The binder covered a mostly helical patch on a bacterial uracil-DNA glycosylase-like protein. One side of this surface comprised target residues K42, K45, A46, Y48, A49 and A50, followed by a loop carrying H55 and L56. The other ran from A155 to R166 and mixed hydrophobic residues (M158, W161, L162) with charged ones (E159, R166).

Target sequence: MLIFKPMLPDLLAPNLKLVFCGTAASEQSALKQAYYAGPGNKFYKALYAAGLTPHLLTPPEYPTLLNYGIGLTDLVKGRSGMDNTLRREHYDATSVRQKIEYYQPCILCFNGKQAARMFMGLSSTTVITYGLQDFVIGNTKVFIAPSTSGAANGAWDMEWWLGLGRIVE

The starting design was a 63-residue minibinder that faced the patch with its first and third helices.

Starting sequence: MTPYEAVVAAQRESFYAILDDDRRAMRRLLRRVERAYRRAGDPLIRKKWSLLINRLREALRQQ

Backbone model:
Amino acid sequence: MLIFKPMLPDLLAPNLKLVFCGTAASEQSALKQAYYAGPGNKFYKALYAAGLTPHLLTPPEYPTLLNYGIGLTDLVKGRSGMDNTLRREHYDATSVRQKIEYYQPCILCFNGKQAARMFMGLSSTTVITYGLQDFVIGNTKVFIAPSTSGAANGAWDMEWWLGLGRIVE
Amino acid sequence: MTPYEAVVAAQRESFYAILDDDRRAMRRLLRRVERAYRRAGDPLIRKKWSLLINRLREALRQQ
Repeated sequence: MLIFKPMLPDLLAPNLKLVFCGTAASEQSALKQAYYAGPGNKFYKALYAAGLTPHLLTPPEYPTLLNYGIGLTDLVKGRSGMDNTLRREHYDATSVRQKIEYYQPCILCFNGKQAARMFMGLSSTTVITYGLQDFVIGNTKVFIAPSTSGAANGAWDMEWWLGLGRIVE
Repeated sequence: MTPYEAVVAAQRESFYAILDDDRRAMRRLLRRVERAYRRAGDPLIRKKWSLLINRLREALRQQ
């Protein structure tokens, strides 16, 4: 049933503390027109548990994140529900870089290593580590957190989300 | 353990309790954090405890 995949609009504004960037909207997120809306996705719970939001939000409430200094984008925009697999040319790292340079959030956080890998143009064999990175985009720091859709990974990785909350605080 | 280190440890325990929906741990932590809040003198430390109290209380109100 992937008959359409309408673009989730960016949730961006000036003076944000934090912007999250993933690879692409999941099928459930596109269907529900809300970021990170798949069953079992821990994004909103991780934000709340890390103190990044004062309330536990449901996926349809994602626009409220701007009130807390948090924005959202992803690397793949405007894709239909076609059978195409995501390939390197589908990731628009240039567009994301331009948005970050324009809005200048304090921190850009990739939700998962795959989003970071595609943004940086790294090979599948390059080692990526979670946490604050050694480079910036303009004045924006870069952080990589474990994917919330990969919550089947050990709970220890999720502690990086608490670390992100401490940095932003 | 310094007051700041105590806050950090409680934040860590609360994070996992919330992620795992471990309501017994959340209730146990809330009592501990409330006690720490009442004993804290430093306004910055008291603020950190109050935020954690609110976080645990709201998580416990959830289904």

All structures and outcomes here were computed, and no affinity was measured. Each mutant was compared with the parent sequence, meaning the best design up to that point. Mutations always refer to the binder.

The first mutant paired I18→L in helix 1 with R55→N in helix 3, and was predicted to bind more weakly than the parent sequence. Both original side chains had rested against target Y48 and A49, and the backbone of R55 had hydrogen-bonded to Y48. The mutant could not be placed reliably on the target, and neither mutation could be blamed individually.

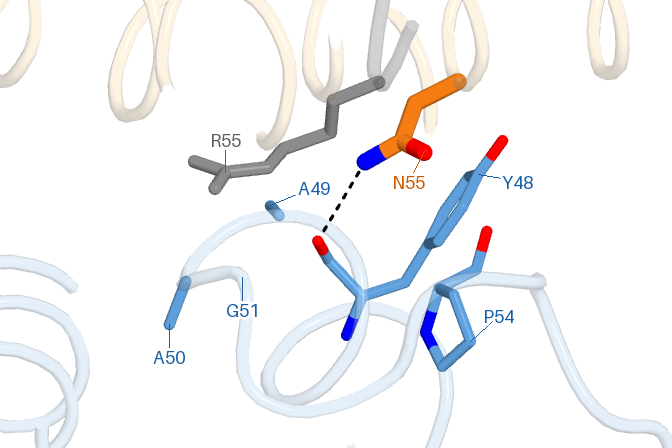
R55→N near target Y48, A49 and A50, with the old side chain gray, the new one orange and target residues blue. The close-ups each come from a single predicted structure, whose polar contacts are dashed; some don't hold up in repeat predictions, and the text doesn't count them.

Per the model, F15→L in helix 1 severely impaired recognition. F15 had bridged the two sides of the patch, touching target A49, A50, M158, W161 and L162. With leucine, no dependable binding arrangement emerged. Leucine is also hydrophobic, so the site probably needed the size and flat shape of the ring as well.

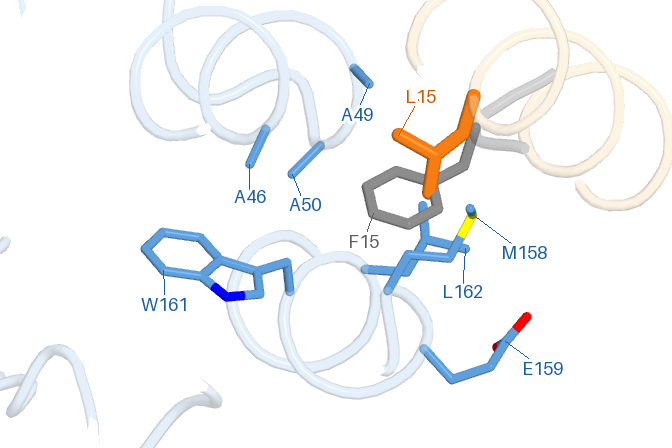
F15→L among target A49, A50, M158, W161 and L162.

With V8→L in helix 1 and R55→Q, predicted affinity rose above that of the parent sequence. Position 8 kept its backbone hydrogen bond to target R166. Q55 retained the packing and backbone bond to Y48, and traded packing on A49 for hydrogen bonds to the backbone of Y48 and A49. Binder L19 lost a backbone bond to K42. Glutamine's amide suits exposed backbone groups, although the gain could have come from either mutation. Both were carried forward.

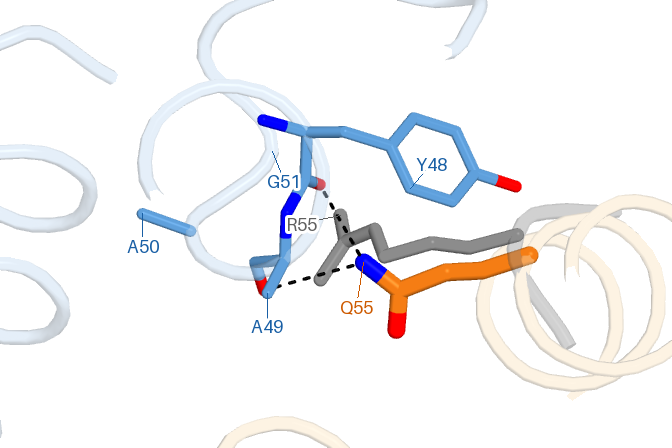
R55→Q beside target Y48, A49 and A50.

The L19→M mutant, altered at the end of helix 1, was predicted to bind much more tightly. Leucine had touched target K45, A46 and M158, whereas methionine lay along K42, K45, A46 and A49. Binder F15 also gained contact with E159, while Q62 left L56. The longer, unbranched side chain probably fitted better among the alanines and the hydrocarbon stems of the lysines. This mutant became the parent sequence.

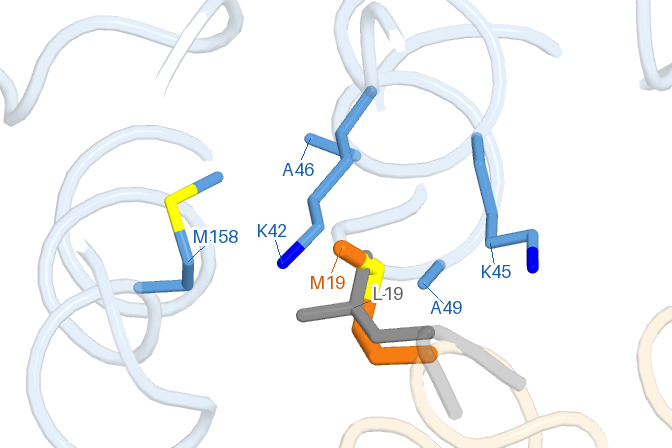
L19→M with target K42, K45, A46, A49 and M158.

Combining N54→I and E58→M in helix 3 greatly impaired modelled recognition. Position 54 only grazed target Y48 before and after. In the current parent sequence, E58 had packed against Y48 and H55 and hydrogen-bonded to H55 and the backbone of L56. Methionine kept only the H55 packing. Losing the polar links to the loop was a plausible cause, though N54→I may have contributed.

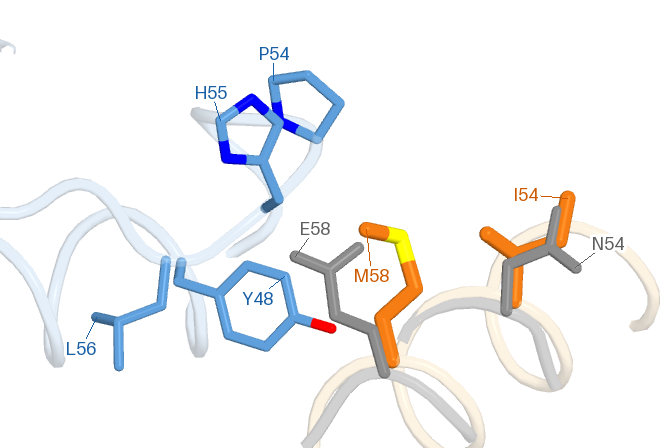
E58→M and N54→I near target Y48, P54, H55 and L56.

After K47→R in helix 3, predicted affinity stayed about level. Neither side chain made lasting contact with the target, and the positive charge was conserved. The parent sequence kept its lysine.

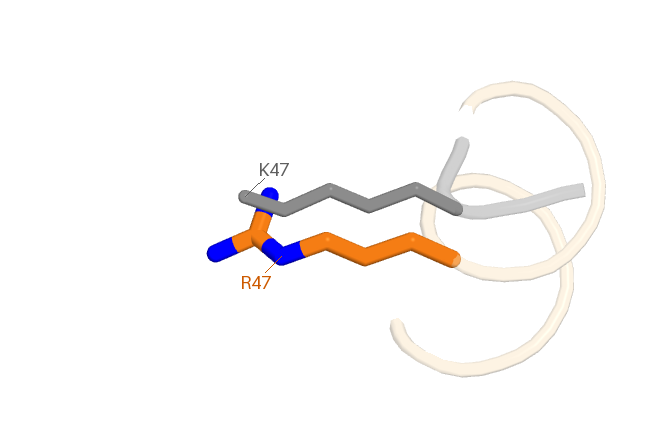
K47→R, with no target residue close enough to be drawn.

The mutant carrying F15→Y and Y16→K in helix 1 was predicted to bind far more weakly. Y15 kept most of the phenylalanine's neighbors, exchanging target E159 for W156. Y16 had packed on A155, W156 and E159 and hydrogen-bonded to E159, but lysine merely brushed M158. Binder R12 also came near the like-charged R166, and L8 lost its bond to that arginine. A hydroxyl in a hydrophobic site, the missing ring at 16, or both could have been responsible.

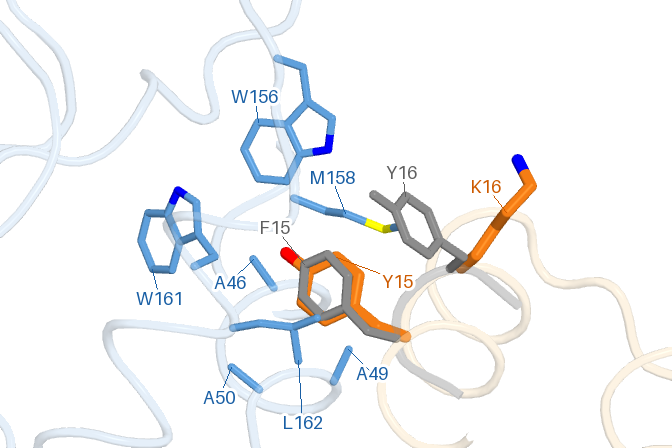
F15→Y and Y16→K near target A49, A50, W156, M158, W161 and L162.

According to the model, E58→Y with A59→G in helix 3 enhanced recognition. Y58 gave up the hydrogen bond to target H55 but kept the one to the L56 backbone, and its ring lay against Y48, H55 and L56. A59 had scarcely reached Y48 in the parent sequence, whereas G59 formed a backbone hydrogen bond to it. Binder M19 gained a backbone bond to K45. The ring may have covered the loop better while glycine allowed a closer approach, but their effects were not separated. Both entered the parent sequence.

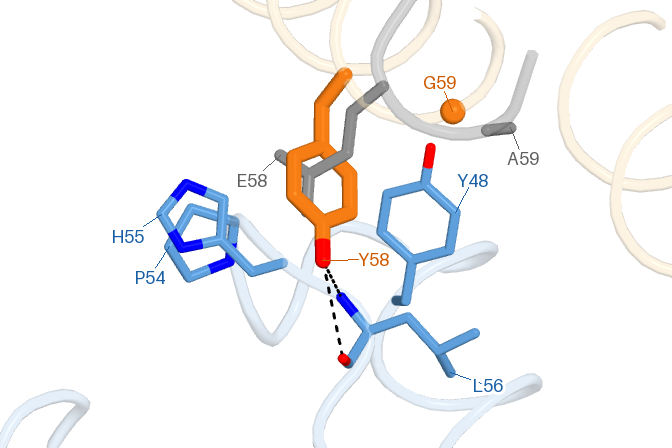
E58→Y and A59→G beside target Y48, P54, H55 and L56.

The Y16→F mutant's predicted affinity roughly matched that of the parent sequence. Removing the hydroxyl eliminated the hydrogen bond to target E159, but the ring still packed there and also touched A155. That bond therefore seemed dispensable as long as the ring stayed in place. Tyrosine was retained.

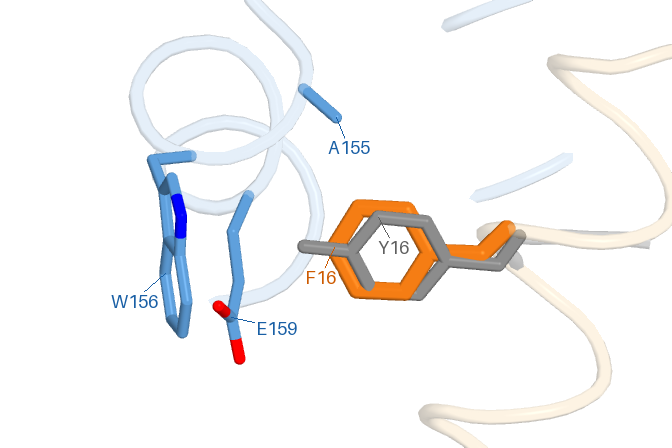
Y16→F beside target A155, W156 and E159.

The G59→N mutant was expected to bind far more weakly. Glycine had bonded to target Y48 through its backbone, and with asparagine no convincing complex was found. Since alanine had served in earlier designs, the likeliest explanation was too little room for a larger side chain.

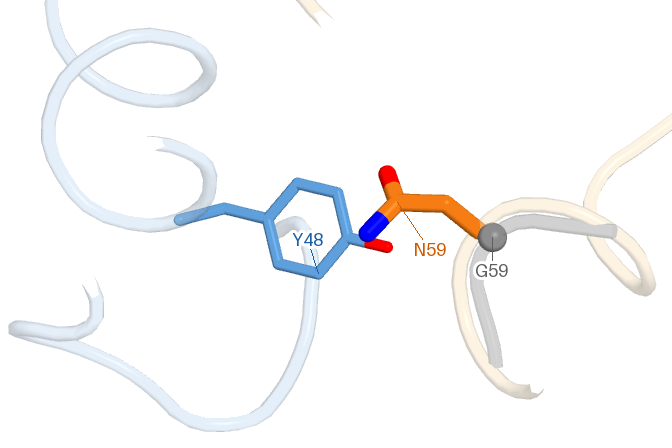
G59→N near target Y48, with the mutant laid onto the earlier design's pose.

Per the model, Q11→Y in helix 1 sharply impaired recognition. Glutamine had hydrogen-bonded to target R166, while tyrosine only skimmed L162. Binder R12 and F15 both lost their packing on E159, although Y16 picked up M158. The bulky ring apparently both removed a useful polar contact and disturbed how the helix sat.

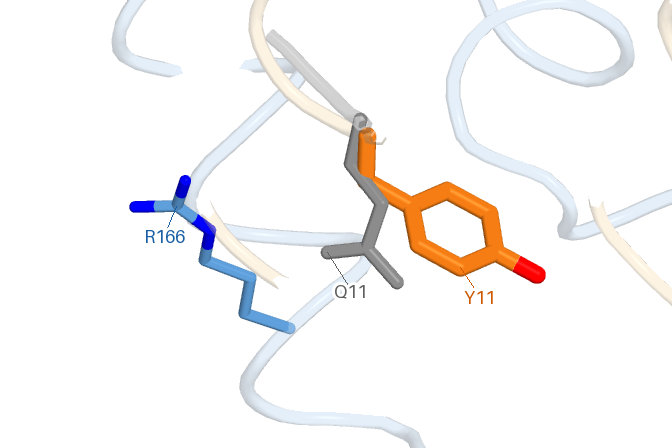
Q11→Y beside target R166.

With L8→M and F15→H, predicted affinity fell far below that of the parent sequence. L8 had packed against target R166 and bonded to it through the backbone, and F15 had filled the hydrophobic center. The mutant had no trustworthy bound position. Histidine's smaller, more polar ring was the likelier cause, given the F15→L result, but L8→M was not tested alone.

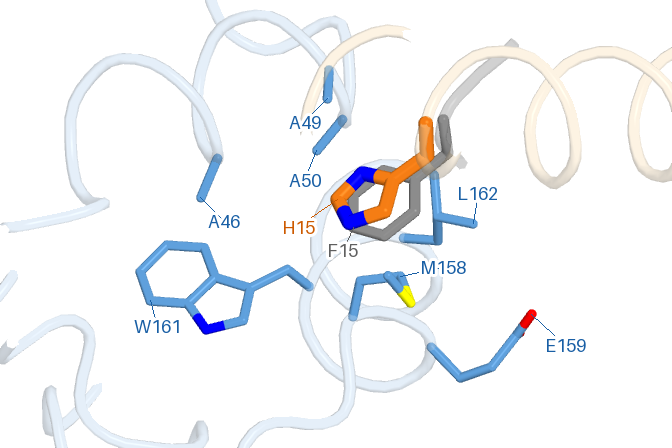
F15→H among target A49, A50, M158, W161 and L162.

The mutant combining L8→F and Y16→D was predicted to bind much more weakly. F8 still touched target R166 but lacked the backbone hydrogen bond. D16 contacted M158 in place of E159, and binder F15 lost E159 too. Aspartate removed the ring and brought a negative charge toward an acidic part of the target, which may have added to any cost at position 8.

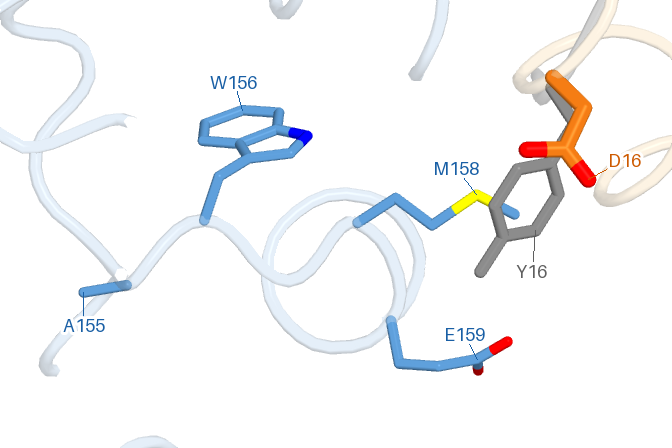
Y16→D near target A155, W156, M158 and E159.

In the model, Y16→W together with Q55→V impaired recognition. Tryptophan preserved the packing and hydrogen bond with target E159 and added A155 and M158. V55 kept its own backbone bond and packing with Y48, but had no amide to bond to the backbone of Y48 and A49. Binder Y58 also lost its bond to L56, and F15 its contact with E159. The lost bonds pointed toward Q55→V, without clearing the larger ring at 16.

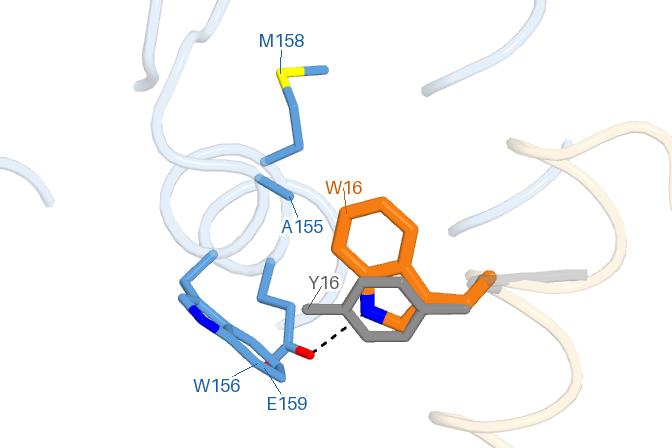
Y16→W beside target A155, W156, M158 and E159.

Predicted affinity dropped steeply with F15→N. The ring's contacts with target A49, A50, M158, E159, W161 and L162 gave way to a complex that could not be modelled with confidence. A short, polar side chain probably left this largely hydrophobic site unfilled.

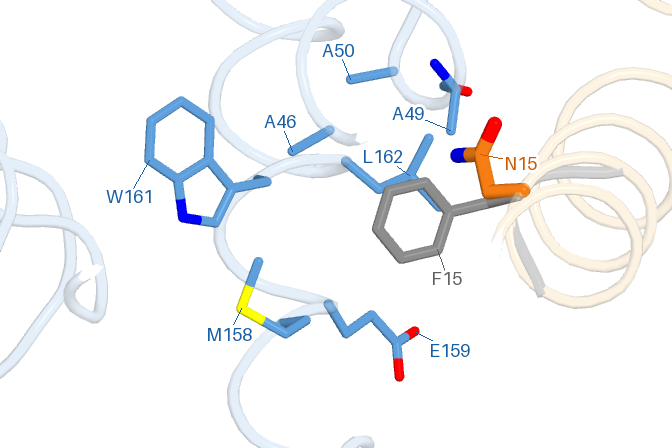
F15→N among target A49, A50, M158, W161 and L162, with the mutant laid onto the earlier design's pose.

The Y58→D mutant was predicted to bind more weakly than the parent sequence. Aspartate touched and hydrogen-bonded to target H55, but lost tyrosine's packing on Y48 and L56 and its bond to the L56 backbone. It was probably too short to span the site, and a bond to H55 did not appear to compensate.

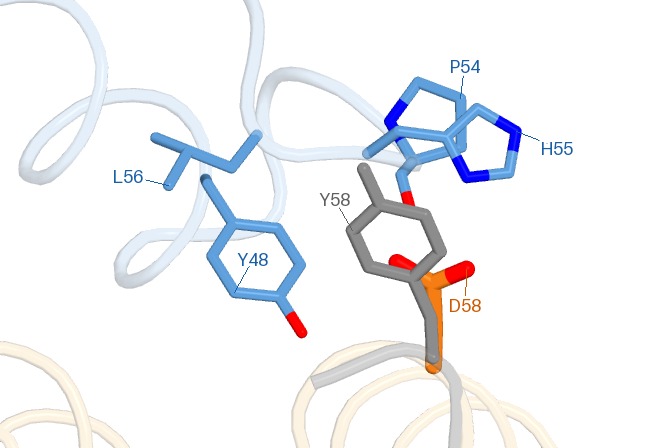
Y58→D near target Y48, P54, H55 and L56.

The best design overall carried V8→L, L19→M, R55→Q, E58→Y and A59→G. It had a confidently modelled interface and was predicted to bind far more tightly than the starting design.

Final sequence: MTPYEAVLAAQRESFYAIMDDDRRAMRRLLRRVERAYRRAGDPLIRKKWSLLINQLRYGLRQQ

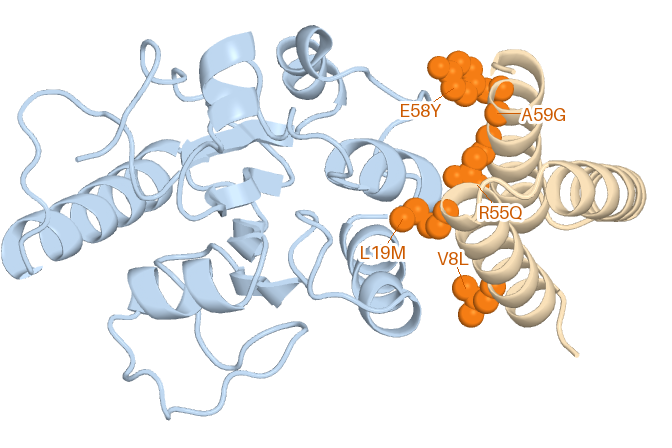
The final complex, with the target pale blue, the binder pale orange and side chains that differ from the start as orange spheres.

On helix 1, the predictions favored phenylalanine at binder position 15, between target A49 and A50 on one side and M158, W161 and L162 on the other. They favored a flexible methionine at 19 along K42 to A49, tyrosine or phenylalanine at 16 against E159, and glutamine at 11 for R166. The best design also placed L8 against R166 and I18 against Y48, with salt bridges from R12 to E159 and D21 to K45, though none of these was tested in isolation.

On helix 3, the predictions favored glutamine at 55 to reach the backbone of target Y48 and A49, tyrosine at 58 to span Y48 and the H55–L56 loop, and a very small residue at 59. They argued against smaller or more polar replacements for F15, a bulky ring at 11, aspartate at 58 and asparagine at 59. Charged residues at 16 also looked unfavorable, although that evidence came only from paired mutations.